Student: An aspartate in one of the target's helices is hemmed in by my nanobody's loops. The target is a GyrI-like domain-containing protein from Bacillaceae.

Target: MITRNIKVKKIGELKLIGIRVVCPGDQYIIEIPKAASKLKERVHEIKDLINKQIQLGAFIAEDTTGDLDGYWVGMEVEKIEVIPPGMVSLTIPPQTYVSSFYQGTNHGIRDAYRDMHEWAEINGYARRRDLWHLEKFYRFDSGEQVEVELLDTVESK

Starting nanobody: QVQLQESGGGLEQAGDSLRLSCAASGLTVNDNAFGWFRQAPGKEREFVAYIASDDAGTYYTNSVKGRFTISRDNAKNTVYLQMNSLKPEDTAVYYCARVKISGKSPFSYTPDYWGQGTQVTVSS

Here is the predicted structure of the unmutated complex.
């Protein structure tokens, strides 16, 4: 059973500490779970965590180069003071998102994204592929079961 | 015209090994990413294994990790799934698919060319 609840969220500034993944496009499906596992093992090193149980994925959807390229797997923190060795920080400005919660197998998540994009179009929200998009992972079990909030960045109305 | 054809399925006992083949035509196996998927009766098709182009890496669902290996043979233009230590829970129709990658998210993959499937049945 797939449950989706599509709505608009305005989220203030987010501060993340985690791991930046940069690789060829067909390797993100391999490298992101590795980074997520490494981050989970090292969560205790991160100070000022807002929620120890939730990892966030952050990326800019359009093609990027340089410092904006990649996928960040991180933990939300109240402030960035000490960055553990091998980790990075990322600050995401206040943005507006179309949000959908997806629970099910990896196979069905593409349909969830399509439904979100169609909903946004019908309701007059333009996608901002040049801004930060978020995936909030409540559960991510290597292709079996996923509980994730998809946050697709849009223009404010 | 892209075509993928699976073969090698059959009836096996628990603990046995089996190798599935996915012969490709109309594309070069080394230049593309591929996945194996399976569908048990009454269930949704689920992801099993993934191989990036140019052998740049592999990824497996947890239930098969350590037992199954995805690989390719460029000379034969074929992708394989080696299935060891088979369990009754592995019983399904197995499909290979070319995977199109459209973004950085782990959820941005799209199987867009599918084979016809090959049945694997594992008895206790």
């Amino acid at each position: 059973m797939i449950t989706r609840n599509i709505k608009v969220k305005k989220i203030g500034e987010l501060k993340l500490i985690g791991i930046r993944v940069v690789c060829p496009g067909d390797q993100y499906i391999i490298e992101i779970p590795k980074a997520a596992s490494k981050l989970k093992e090292r969560v205790h090193e991160i100070k000022d965590l807002i929620n120890k149980q939730i990892q966030l994925g952050a990326f800019i959807a359009e093609d990027t180069t340089g410092d904006l390229d990649g996928y960040w797997v991180g933990m939300e923190v109240e402030k960035i003071e000490v960055i553990p060795p091998g980790m990075v920080s990322l600050t995401i400005p206040p943005q507006t998102y179309v949000s959908s919660f997806y629970q099910g197998t990896n196979h069905g998540i593409r349909d969830a994204y399509r439904d979100m994009h169609e909903w946004a179009e019908i309701n007059g929200y333009a996608r901002r592929r040049d801004l930060w998009h978020l995936e909030k992972f409540y559960r991510f079990d290597s292709g079996e079961q996923v509980e994730v909030e998809l946050l697709d960045t849009v223009e404010s109305k | 015209q892209v075509q993928l054809q699976e073969s090698g399925g059959g009836l096996e006992q628990a603990g046995d090994s089996l190798r599935l083949s996915c012969a490709a035509s109309g594309l070069t196996v080394n230049d593309n990413a591929f996945g194996w998927f399976r569908q048990a009766p009454g269930k949704e098709r689920e992801f099993v294994a993934y191989i990036a182009s140019d052998d740049a890496g592999t990824y497996y669902t947890n239930s098969v990790k350590g037992r199954f290996t995805i690989s390719r043979d460029n000379a034969k233009n074929t992708v394989y799934l080696q299935m060891n230590s088979l369990k009754p829970e592995d019983t399904a129709v197995y499909y290979c698919a070319r995977v199109k990658i459209s973004g950085k998210s782990p959820f941005s993959y799209t199987p867009d060319y599918w084979g016809q499937g090959t049945q694997v049945t594992v008895s206790s």

Tutor: That is target D26, numbering sequentially along each chain. All structures and outcomes here come from computer prediction, without lab measurement.

Student: Does A33Y/K104Q improve affinity? Binder A33 in CDR1 grazes target D26. Binder K104 in CDR3 lies against target Y28, F59 and G70, hydrogen-bonds to T64 and the I60 backbone, and salt-bridges D69.

Tutor: No, predicted affinity drops sharply, and no reliable pose emerges. Glutamine cannot form that salt bridge, and tyrosine may crowd the interface.

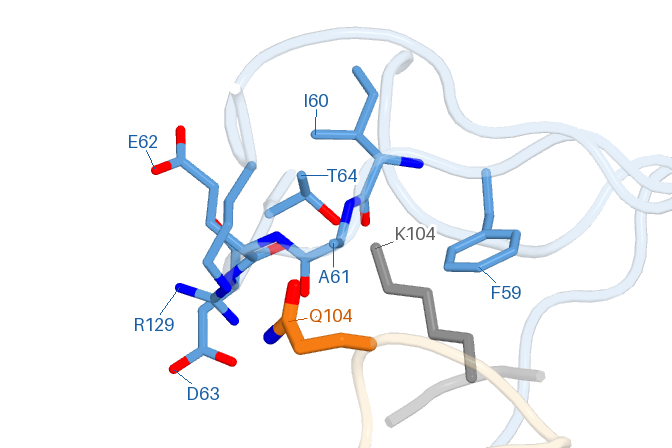
K104Q overlaid on the earlier pose near target F59, I60 and T64, with old side chains gray, new ones orange and target residues blue. Dashes in these pictures mark polar contacts in a single prediction; some don't hold up in repeat predictions, and the text doesn't count them.

Student: Is A33T/A52R/A56G/F107Y deleterious? Besides A33, it changes CDR2's A52 and A56, on target D26 and Q27, and CDR3's F107, among target I109, E135, F137, F140, V146 and V148.

Tutor: Yes, severely so in the prediction, leaving the pose uncertain. That largely greasy pocket may dislike a hydroxyl, though the other mutations could be responsible.

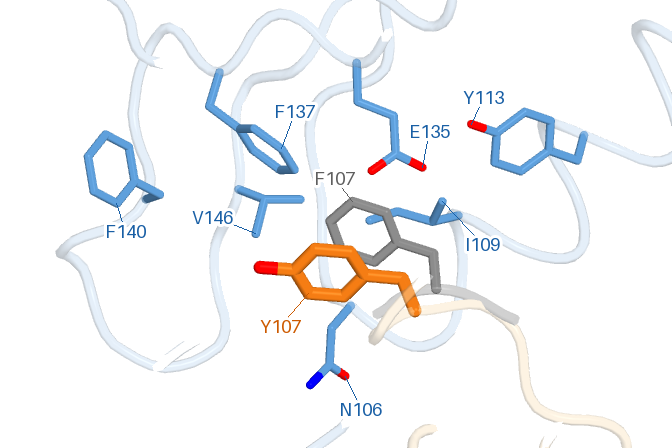
F107Y with target I109, E135, F137 and F140.

Student: Which way, if any, does K104L/T110Y move binding? The lysine pairs with target D69, and CDR3's T110 rests on target R110.

Tutor: Downward, by prediction. Binder L104 relocates to target R110 and Y113, while binder Y110 stays on R110. Binder P106 leaves target I32 and binder F107 leaves target E135, so losing the lysine's anchor may rearrange the loop.

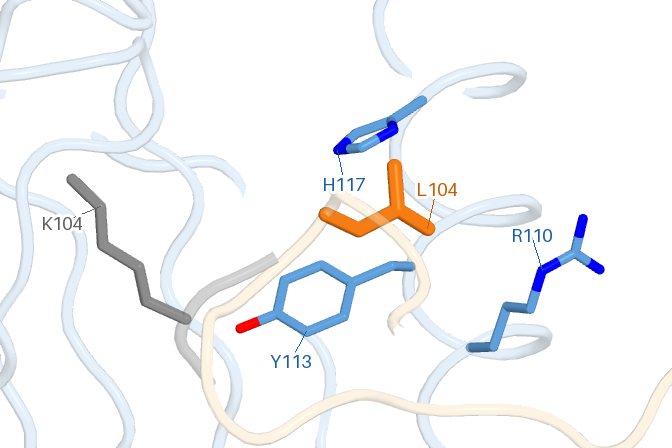
K104L near target R110 and Y113, with the old binder overlaid on the new pose.

Student: Characterise Y59L/S105L/P106E/F107W. CDR2's Y59 covers target I29, I30, P33 and S142. Beside the pocket-bound F107, binder S105 touches target F59 and hydrogen-bonds to E135, and binder P106 meets target I32, Y71 and F140.

Tutor: Greatly impaired predicted binding, with a shifted pose. Binder L59 keeps only target I29 and I30, binder L105 moves to target Y113, and binder E106 finds no lasting partner. The tryptophan hydrogen-bonds to target E135, but apparently cannot compensate.

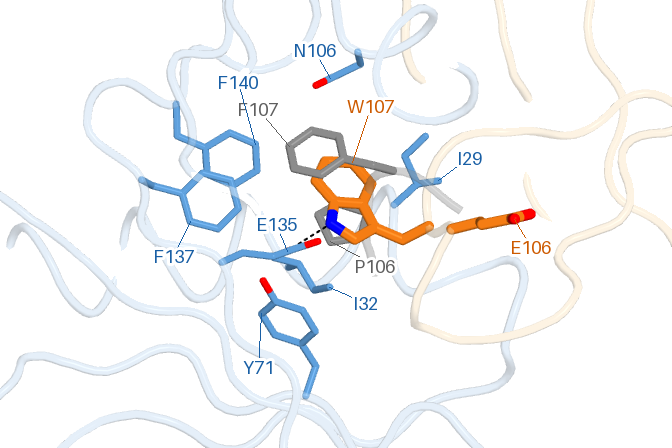
F107W/P106E with target I32, E135, F137 and F140.

Student: Does Y50K/S105T raise affinity? CDR2's Y50 hydrogen-bonds to the target D26 backbone and covers I29 and I30; the serine bonds to target E135.

Tutor: No, computed affinity falls steeply, with no dependable pose. Lysine may suit those isoleucines poorly, and threonine's methyl may crowd the loop.

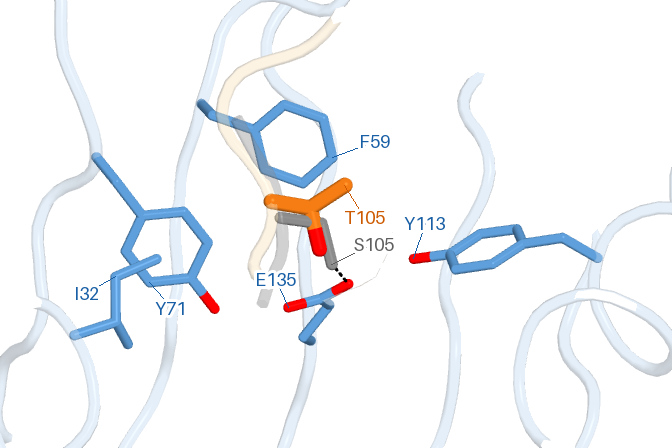
S105T with target F59, Y71 and E135.

Student: Is S53V/Y59D/P106N/F107D harmful? CDR2's S53 hydrogen-bonds to target D26 through side chain and backbone; the others cover mostly nonpolar surface.

Tutor: Yes, very harmful in the model, which cannot place the binder convincingly. Putting polar groups against hydrophobic patches is a plausible cause.

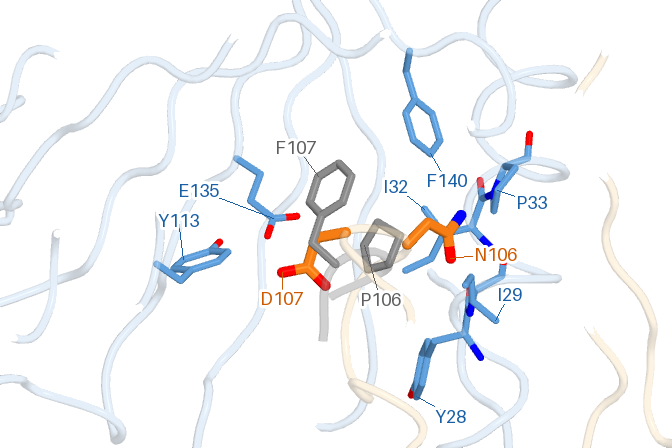
F107D/P106N overlaid on the earlier pose near target I32, E135 and F140.

Student: Where does I101A/P106W take binding? CDR3's I101 leans on target D26, and the proline on target I32, Y71 and F140.

Tutor: Nowhere much; predicted binding stays put. Binder A101 still touches target D26. The tryptophan spreads over target I29, I32, P33, N106 and F140 and hydrogen-bonds to the I29 backbone, suggesting room for a large ring. The starting design remains the current lead.

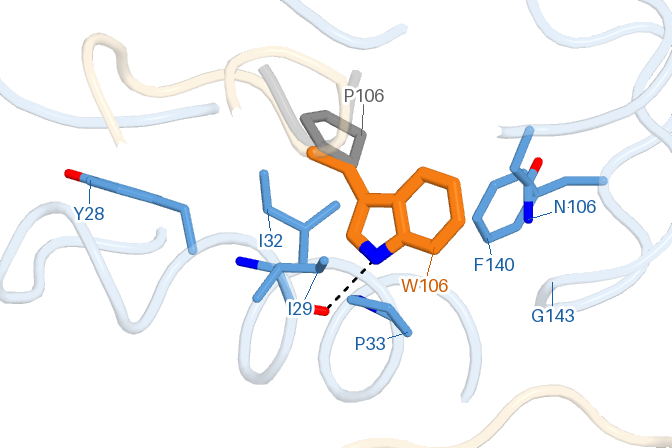
P106W with target I29, I32, P33 and F140.

Student: Characterise A52L/K104S/P106V/Y109T. The first three touch target D26, D69 and I32 respectively, and CDR3's Y109 rests on target I29.

Tutor: Heavily impaired binding is predicted, without a trustworthy pose. Serine probably cannot span the lysine's reach, and threonine offers less surface than tyrosine.

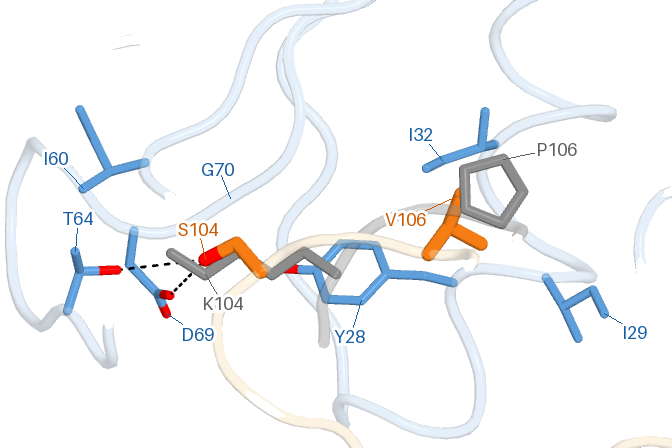
K104S/P106V with target I32, I60 and D69.

Student: Does Y50Q/A56R/P106R/P111K improve affinity? The tyrosine and alanine contact the target's D26–I30 stretch, binder P106 meets target I32, and CDR3's P111 brushes target R110.

Tutor: No, modelled affinity plunges and the pose is unresolved. Arginine on a nonpolar patch, or lysine beside target R110, could be unfavorable.

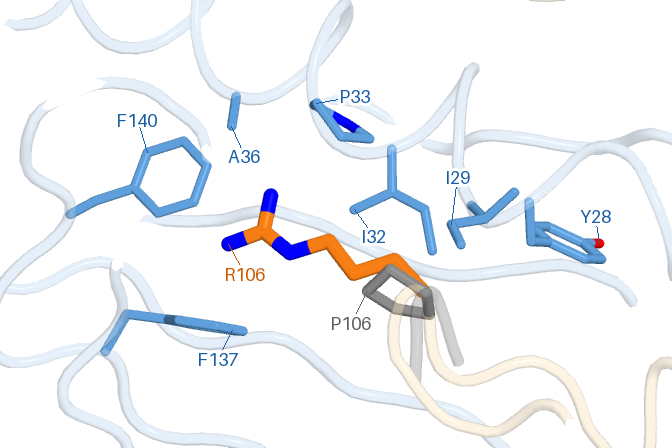
P106R with target I29, I32 and F140.

Student: Is A52V/S53L/S105N/F107M deleterious? The first pair touch target D26, the second pair target E135 and its neighbors.

Tutor: Yes, strongly by prediction, and no convincing complex forms. Leucine cannot make a side-chain hydrogen bond, and methionine may fit an aromatic pocket less well.

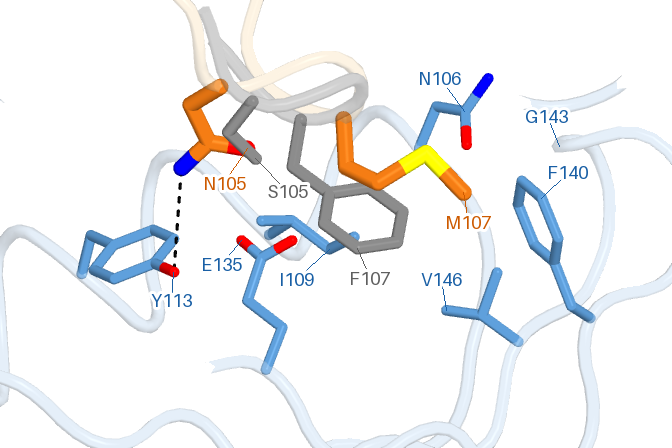
F107M/S105N with target I109, E135 and F140.

Student: Which way does S53R/A56G move binding? The serine hydrogen-bonds to target D26, and the alanine touches target Q27.

Tutor: Upward, in the prediction. Binder R53 keeps the backbone hydrogen bond, lies against target D26 and forms a salt bridge with it. Binder G56 only skims target Q27 and I30. Charge pairing is the likely benefit, though neither mutation appears alone. This becomes the current lead.

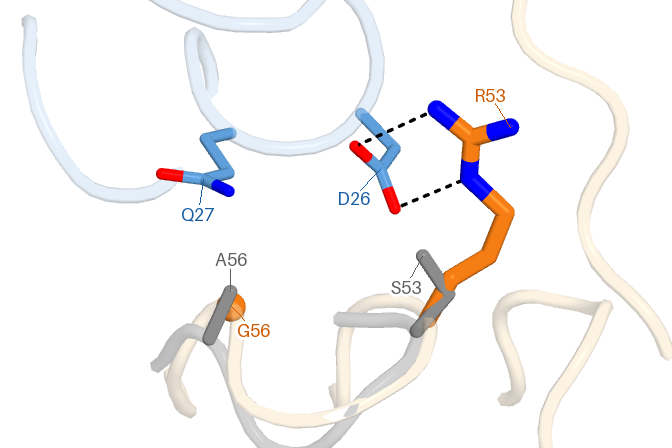
S53R/A56G with target D26 and Q27.

Student: On that lead, characterise G57N/K104R/P106T/Y109F. CDR2's G57 grazes target I30; the others contact target D69, I32 and I29 respectively.

Tutor: Much weaker predicted binding, with no settled pose. Preserving the charge at binder position 104 does not suffice in this combination, and the cause is unclear.

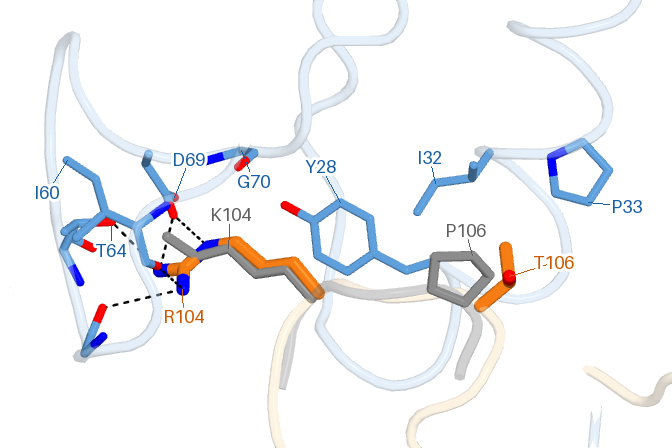
K104R/P106T with target I32, I60 and D69.

Student: Does A52L/Y109P increase affinity? The alanine sits against target D26, the tyrosine against target I29.

Tutor: No, expected affinity drops a long way, and the placement is doubtful. Leucine may be too bulky, or proline may distort CDR3.

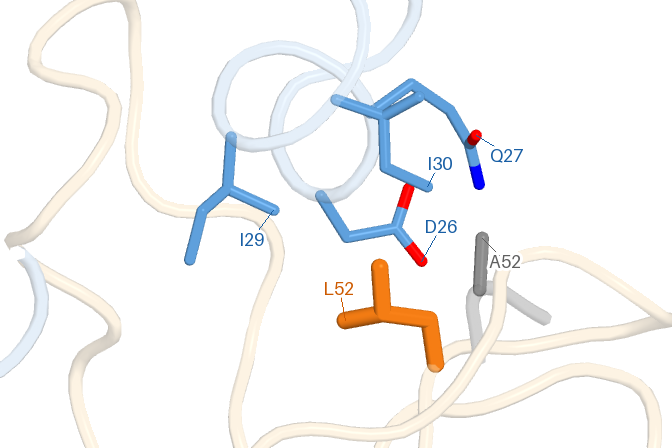
A52L with target D26, Q27 and I29.

Student: Is Y50F/K104F detrimental? The tyrosine bonds to the target D26 backbone, and the lysine pairs with target D69.

Tutor: Yes, markedly so in the model, with no credible pose. Phenylalanine can supply neither polar link, which may explain it.

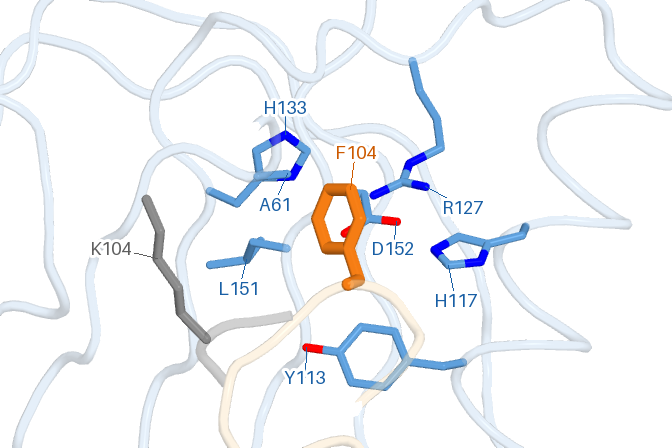
K104F overlaid on the earlier pose near target A61, Y113 and H117.

Student: In what direction does R53Y/K104M/S105H/Y109E move binding? These binder residues engage target D26, D69, E135 and I29 respectively.

Tutor: Far downward, as computed, leaving the pose undetermined. Removing positive charges while adding a negative one probably suits this acidic site badly.

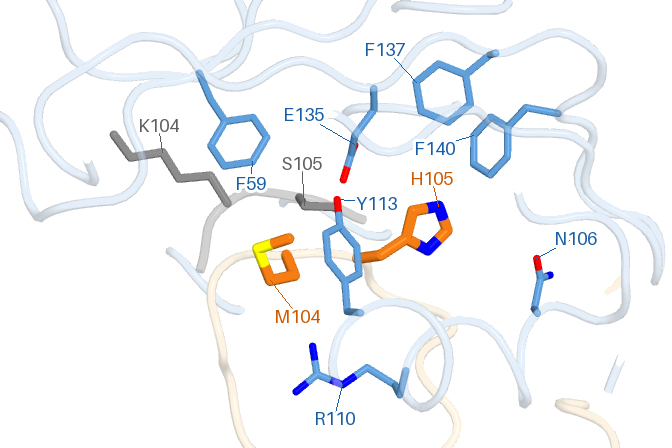
K104M/S105H overlaid on the earlier pose near target F59, Y113 and E135.

Student: Characterise A33P/I101V/S102T/S108A. In the current lead, binder I101 touches target G25 and D26, while A33 and CDR3's two serines lack steady contacts.

Tutor: Improved predicted binding. Binder P33 and V101 sit against target D26, while T102 and A108 still have no regular partner. Unchanged binder Y109 gains contact with target D26 and hydrogen bonds to the G25 and Y28 backbone. The loops may be better seated, but no single mutation can take credit. This variant becomes the current lead.

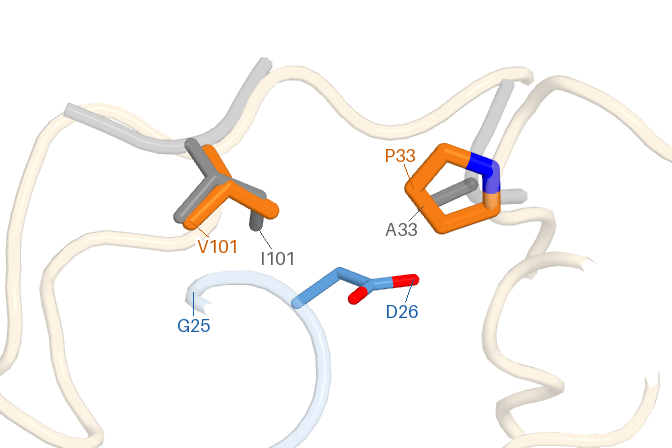
I101V/A33P with target G25 and D26.

Student: Which design is best overall?

Tutor: That last one, carrying A33P/S53R/A56G/I101V/S102T/S108A. It is predicted to bind better than the start, with moderate confidence in its interface.

Final nanobody: QVQLQESGGGLEQAGDSLRLSCAASGLTVNDNPFGWFRQAPGKEREFVAYIARDDGGTYYTNSVKGRFTISRDNAKNTVYLQMNSLKPEDTAVYYCARVKVTGKSPFAYTPDYWGQGTQVTVSS

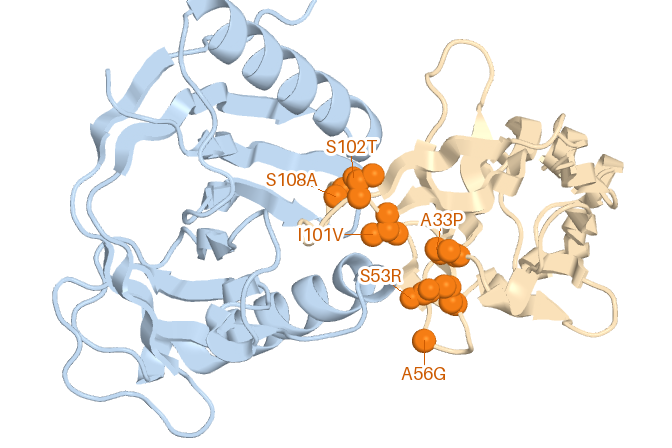
The final complex, with target pale blue, binder pale orange and mutated side chains as orange spheres.

Student: What does this target want from a binder?

Tutor: Around target D26, the predictions favor arginine at binder position 53 and compact side chains at 33, 52 and 101. Along the same target helix, they favor the binder's tyrosines at 50, 59 and 109, which cover I29, with Y50 and Y109 also bonding to its backbone.

In CDR3, they favor K104 reaching target D69, a small hydrogen-bonding S105 at target E135, and F107 in the hydrophobic pocket. Binder position 106 takes proline, or tryptophan alongside I101A.

They argue against charges on the nonpolar patches, losing the salt bridges, and replacing those tyrosines or F107. Every variant combines mutations, so these preferences remain inferences.